# Side-chain preferences of an antibody Fv at a site on CutA

Target, the bacterial divalent-cation tolerance protein CutA: MTHSTERVALTTTTTAAEADAIADALVDRQLAACVQIVGPITSVYRWGGAVERSEERLLLIKTTAAAYPKVEAAIRELHSYDCPEIVALPIDAGSADYLAWLREQVRGA

Starting antibody Fv: VH: QVQLVQSGAEVKKPGASVKVSCETSGYTFTNHSISWVRQAPGHGLEWMGWIFADDGTTNYAQKLQGRVTMTTDTSTSTAYMELRSLRSDDTAVYYCARLADGGNRLAYWGQGTLVTVSS VL: DIQMTQSPSSVSASVGDRVTITCRASQGISHRLAWFQHKPGKAPKLLIYAASNLQSGVPSRFSGSGSGTDFTLTISSLQPEDFATYYCQQKYLGTRTFGQGTRLEIK

The site comprised helical target residues, notably R29, K70, A73, R76 and E77, together with the H79–D82 loop, R107 and the strand residue W47. Binder residues are marked HC (heavy chain) or LC (light chain) and numbered sequentially along each chain. All structures and binding outcomes were computed, and none was measured. Each design was made from the running best, initially the starting Fv, and compared with it.

## Around E77 and the neighbouring basic residues

The first design changed HC W to Y at position 50, and in silico affinity declined sharply. HC W50 had packed against target E77 and hydrogen-bonded to it, whereas the variant could not be placed reliably. Tyrosine can also donate a hydrogen bond, but probably lacked the indole's geometry and breadth.

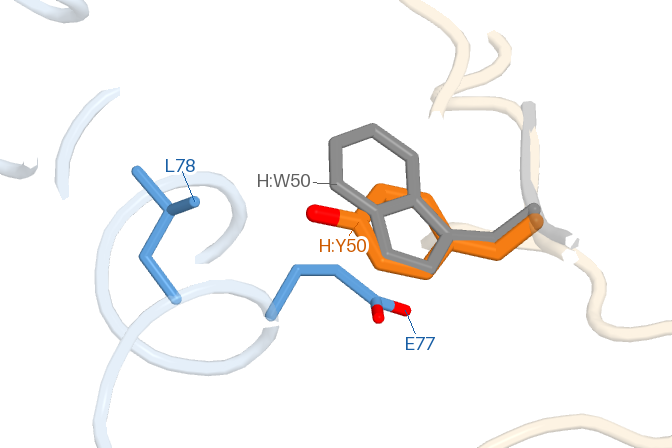
HC W to Y at position 50, overlaid on the earlier pose near target E77 and L78, with the old side chain gray, the new one orange and target residues blue. Here and below, any dashes link polar atoms that lie close in one sampled model; the discussion ignores those that don't recur across predictions.

Combining HC G to A at position 102 with LC G to L at position 94 was very harmful to predicted binding. The HC glycine had only grazed target E72 and R76, and the LC glycine E77 and L78. Either loop may have needed glycine's compactness or flexibility, but the variant's position was too uncertain to tell.

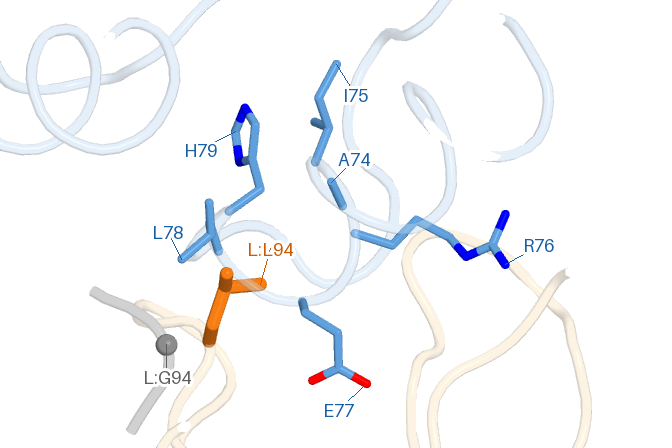
LC G to L at position 94, overlaid on the earlier pose beside target A74 to H79.

With LC G to P at position 94, the modelled binder fell far short of the running best. No dependable pose emerged. Losing slight contacts with target E77 and L78 would hardly explain this, but proline restricts the backbone and may have distorted CDR-L3.

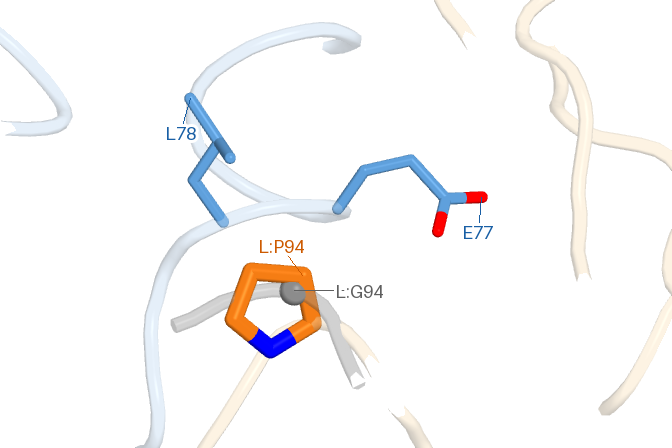
LC G to P at position 94, overlaid on the earlier pose near target E77 and L78.

Given HC N to M at position 31 and HC S to N at position 33, the binder's hold was expected to loosen greatly. HC N31 had hydrogen-bonded to target K70, and HC S33 to E77. Methionine is a poor hydrogen-bond partner and asparagine is bulkier than serine, so either could have left the complex as ill-defined as it was.

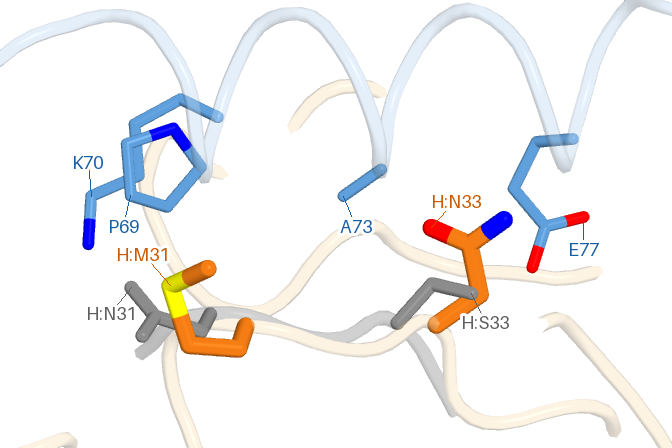
HC N to M at position 31 and S to N at position 33, overlaid on the earlier pose near target P69, K70, A73 and E77.

Predicted affinity went down steeply with HC F to R at position 52 and HC D to T at position 55. The phenylalanine had rested against target R29 and A73, while the aspartate formed salt bridges with R29 and R107. Adding positive charge and removing negative charge plausibly both clashed with this basic patch, although no trustworthy structure was obtained.

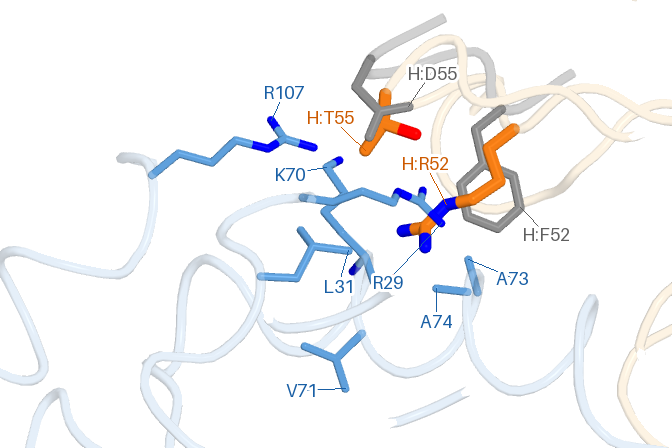
HC F to R at position 52 and D to T at position 55, overlaid on the earlier pose near target R29, K70, A73 and R107.

In silico, HC D to T at position 55 together with LC Y to F at position 49 greatly reduced affinity. The pose was again unresolved. Threonine could not replace the salt bridges, and LC Y49, which had lain against target D82 and C83, lost its hydroxyl. The recurring HC edit was suspect, but was never tested alone.

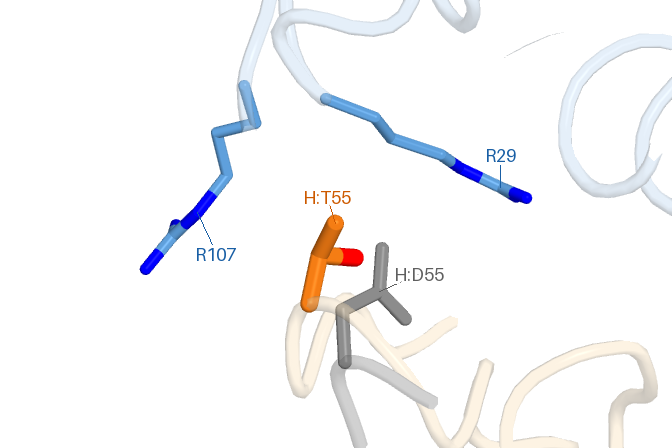
HC D to T at position 55, with target R29 and R107.

For computed binding, HC F to V at position 52 with HC L to F at position 99 was strongly detrimental. Valine offered less surface to target R29 and A73, while phenylalanine added bulk where leucine had fitted against R76 and E77. A gap, crowding or both might explain why no convincing arrangement was found.

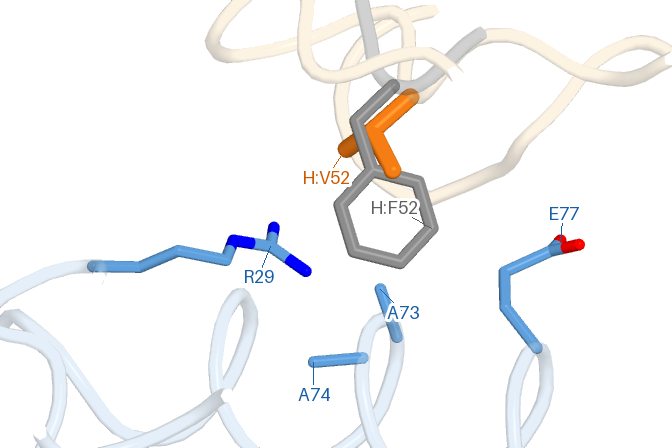
HC F to V at position 52, with target R29, A73, A74 and E77.

## Along R76 and the D82 loop

Carrying HC N to L at position 104, the binder greatly underperformed the running best in the model. The asparagine had packed against target R76 and D82 and hydrogen-bonded to the backbone of H79 and Y81. The variant had no reliable placement, probably because leucine, though similar in size, cannot make those side-chain bonds.

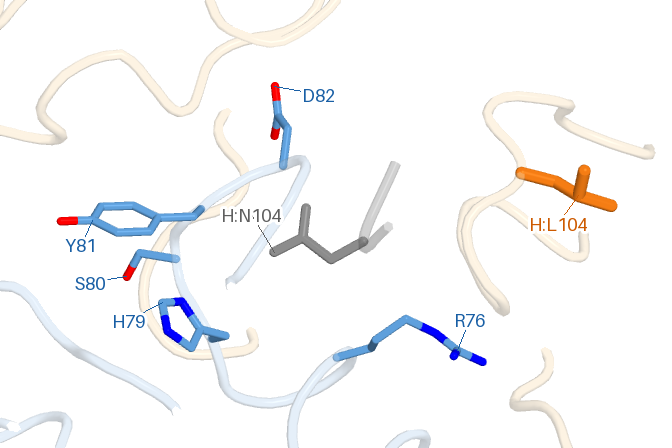
HC N to L at position 104, overlaid on the earlier pose near target R76 and H79 to D82.

With LC A to R at position 50, the predicted hold loosened. The alanine had nestled against target W47 and D82, bonding to the latter through its backbone. Arginine might have paired with D82, but the pose became uncertain, suggesting too little room for a long side chain.

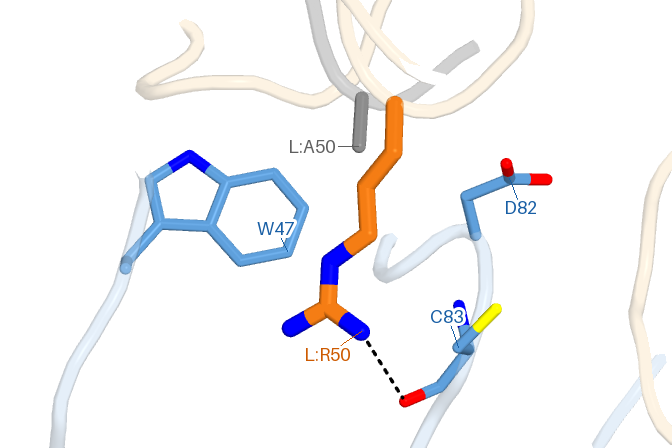
LC A to R at position 50, with target W47, D82 and C83.

Predicted affinity went up with HC H to N at position 32 and HC A to S at position 100, and both edits were carried forward. Position 32 remained peripheral, brushing target A73 as well as R76. Position 100 went from grazing R76 to bonding with it through the binder's backbone. Elsewhere, LC R96 gained a salt bridge with target E77, and LC Y92 lost its hydrogen bond to target T15. The loops may have settled differently, but neither edit could be credited alone.

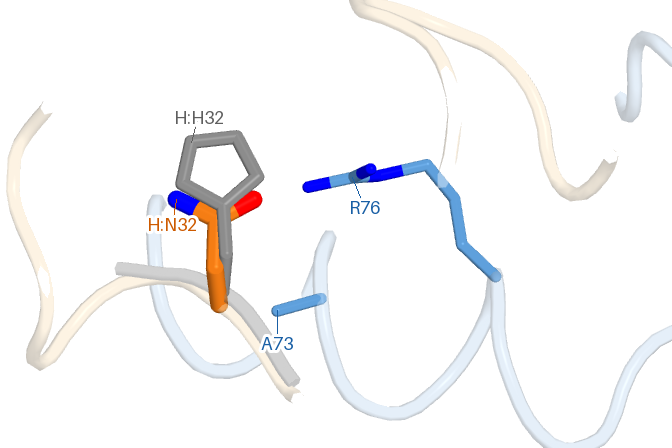
HC H to N at position 32, with target A73 and R76.

In silico, HC S to N at position 100 left affinity far below the new running best. Serine's bond to target R76 had used the backbone, which asparagine shares, yet the complex could not be modelled with confidence. Since alanine and serine had both been accommodated, size was the likelier problem.

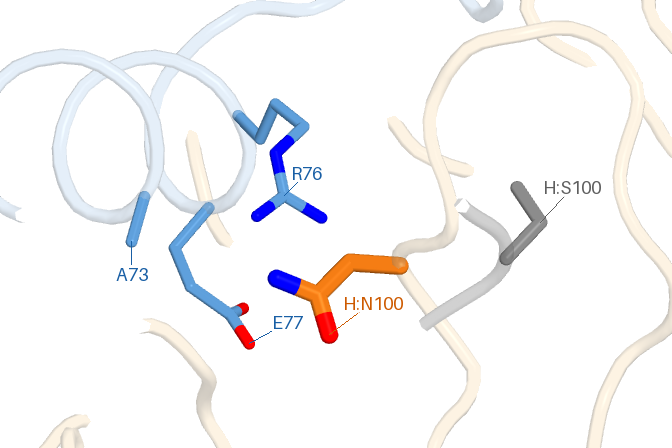
HC S to N at position 100, overlaid on the earlier pose near target A73, R76 and E77.

## Beside A73 and L78

For predicted binding, LC G to F at position 94 was severely harmful. The glycine had scarcely met target E77 and L78, and the variant gave no credible pose. Together with the proline and leucine designs, this suggested a need for glycine's small size or backbone freedom.

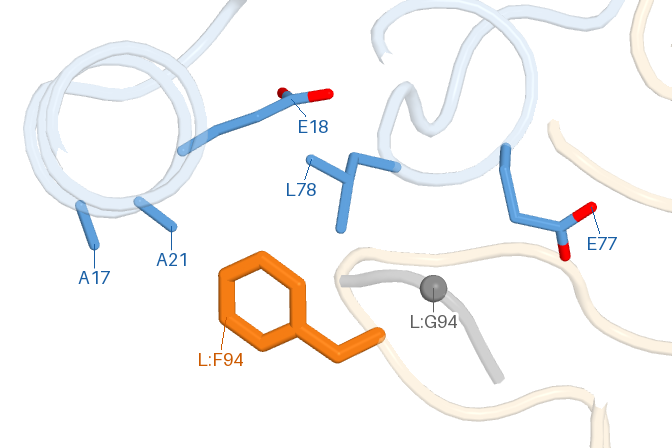
LC G to F at position 94, with target A17, E18, A21, E77 and L78.

Assessed computationally, HC F to Y at position 52 performed far worse than the running best. Its placement was unclear, although only a hydroxyl had been added to the ring that lay against the target near A73. With the arginine and valine designs, this hinted at a close fit for an unsubstituted, nonpolar ring.

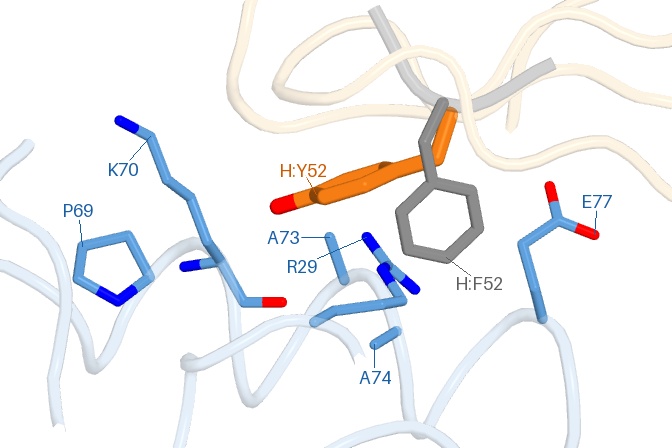
HC F to Y at position 52, overlaid on the earlier pose near target R29, K70, A73 and E77.

Once HC G to L at position 103 and LC G to L at position 94 were present, the modelled hold weakened drastically. HC G103 had made a backbone hydrogen bond to target R76, an approach that leucine might obstruct. However, no firm pose was available, and the LC edit could have sufficed, given the other results at position 94.

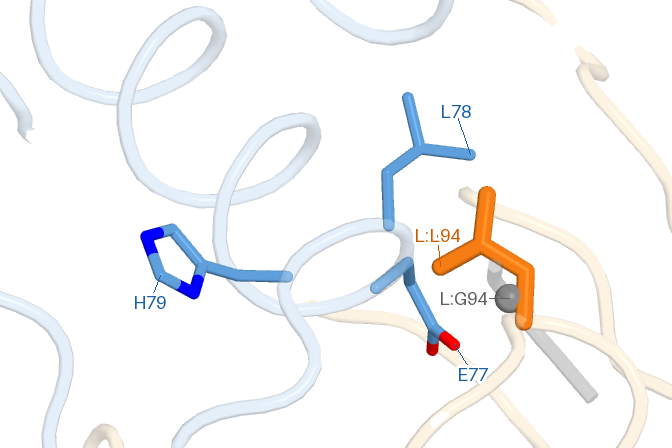
LC G to L at position 94, overlaid on the earlier pose near target E77, L78 and H79.

## The acidic residues D82 and E77

Predicted affinity stayed about the same with LC A to G at position 50 and LC R to Y at position 96, and neither edit was kept. Glycine gave up alanine's packing but made backbone bonds to target W47 and D82. Tyrosine lost the salt bridge to E77 and found no steady partner, and HC L99 no longer packed on E77. LC K91 traded its salt bridge with D82 for bonds to the backbone of R76 and E77, while LC Y92 regained target T15. These gains and losses apparently balanced.

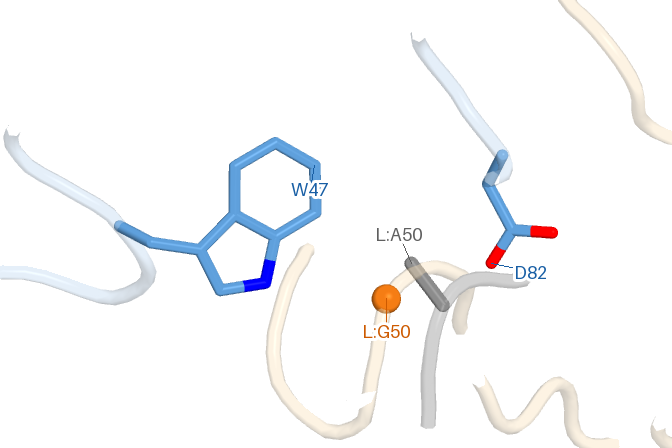
LC A to G at position 50, with target W47 and D82.

In silico, HC S to H at position 35 improved affinity, and the edit was retained. Serine had hardly reached target E77, whereas histidine both packed against it and hydrogen-bonded to it. The longer donor seemingly outweighed the packing lost between HC S33 and E77, HC L99 and R76, and HC N104 and D82.

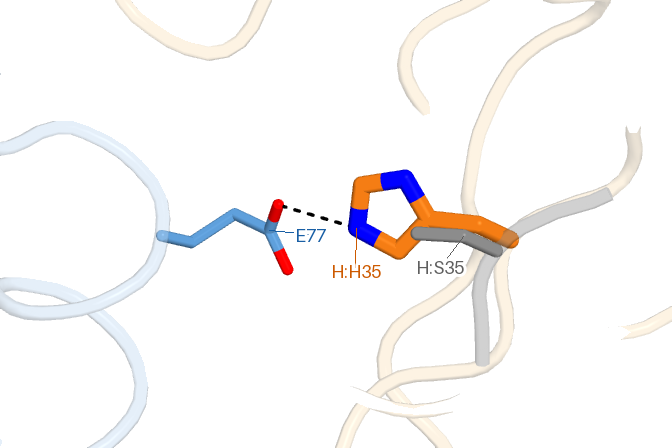
HC S to H at position 35, with target E77.

## What the site favors

The best design overall carried HC N32, H35 and S100 with an unchanged LC. It was predicted to bind far better than the starting Fv, with moderate confidence in its interface.

Final sequence: VH: QVQLVQSGAEVKKPGASVKVSCETSGYTFTNNSIHWVRQAPGHGLEWMGWIFADDGTTNYAQKLQGRVTMTTDTSTSTAYMELRSLRSDDTAVYYCARLSDGGNRLAYWGQGTLVTVSS VL: DIQMTQSPSSVSASVGDRVTITCRASQGISHRLAWFQHKPGKAPKLLIYAASNLQSGVPSRFSGSGSGTDFTLTISSLQPEDFATYYCQQKYLGTRTFGQGTRLEIK

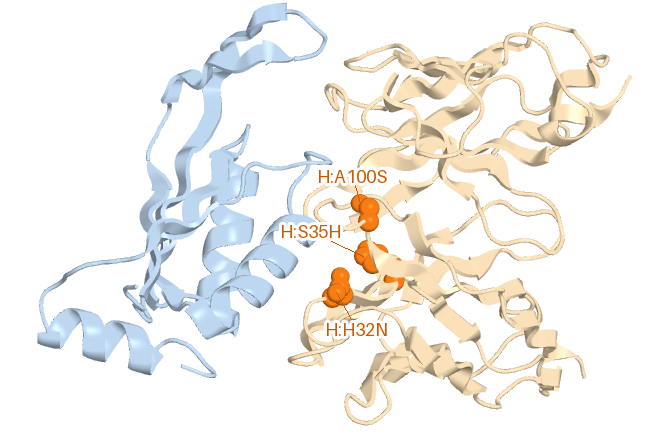
The final complex, with the target pale blue, the binder pale orange and side chains that differ from the start as orange spheres.

The predictions favor surrounding target E77 with hydrogen-bond donors, HC S33 and H35, and with packing from HC W50 and L99. Target R76 is met by the backbone of small residues, HC S100 and G103, while the amide of HC N104 suits the adjoining target backbone. Near target R29, K70 and R107, the models favor polar HC T30, N31 and T57, phenylalanine at HC 52 and, on evidence only from structures and paired edits, acidic HC D54 and D55. Target D82 is served by a small residue at LC 50, with LC Y49 and K91 alongside.

The predictions argue against replacing LC G94, putting larger residues such as asparagine at HC 100 or arginine at LC 50, and making HC 104 nonpolar. They also disfavor tyrosine at HC 50 or 52, however conservative those edits appear.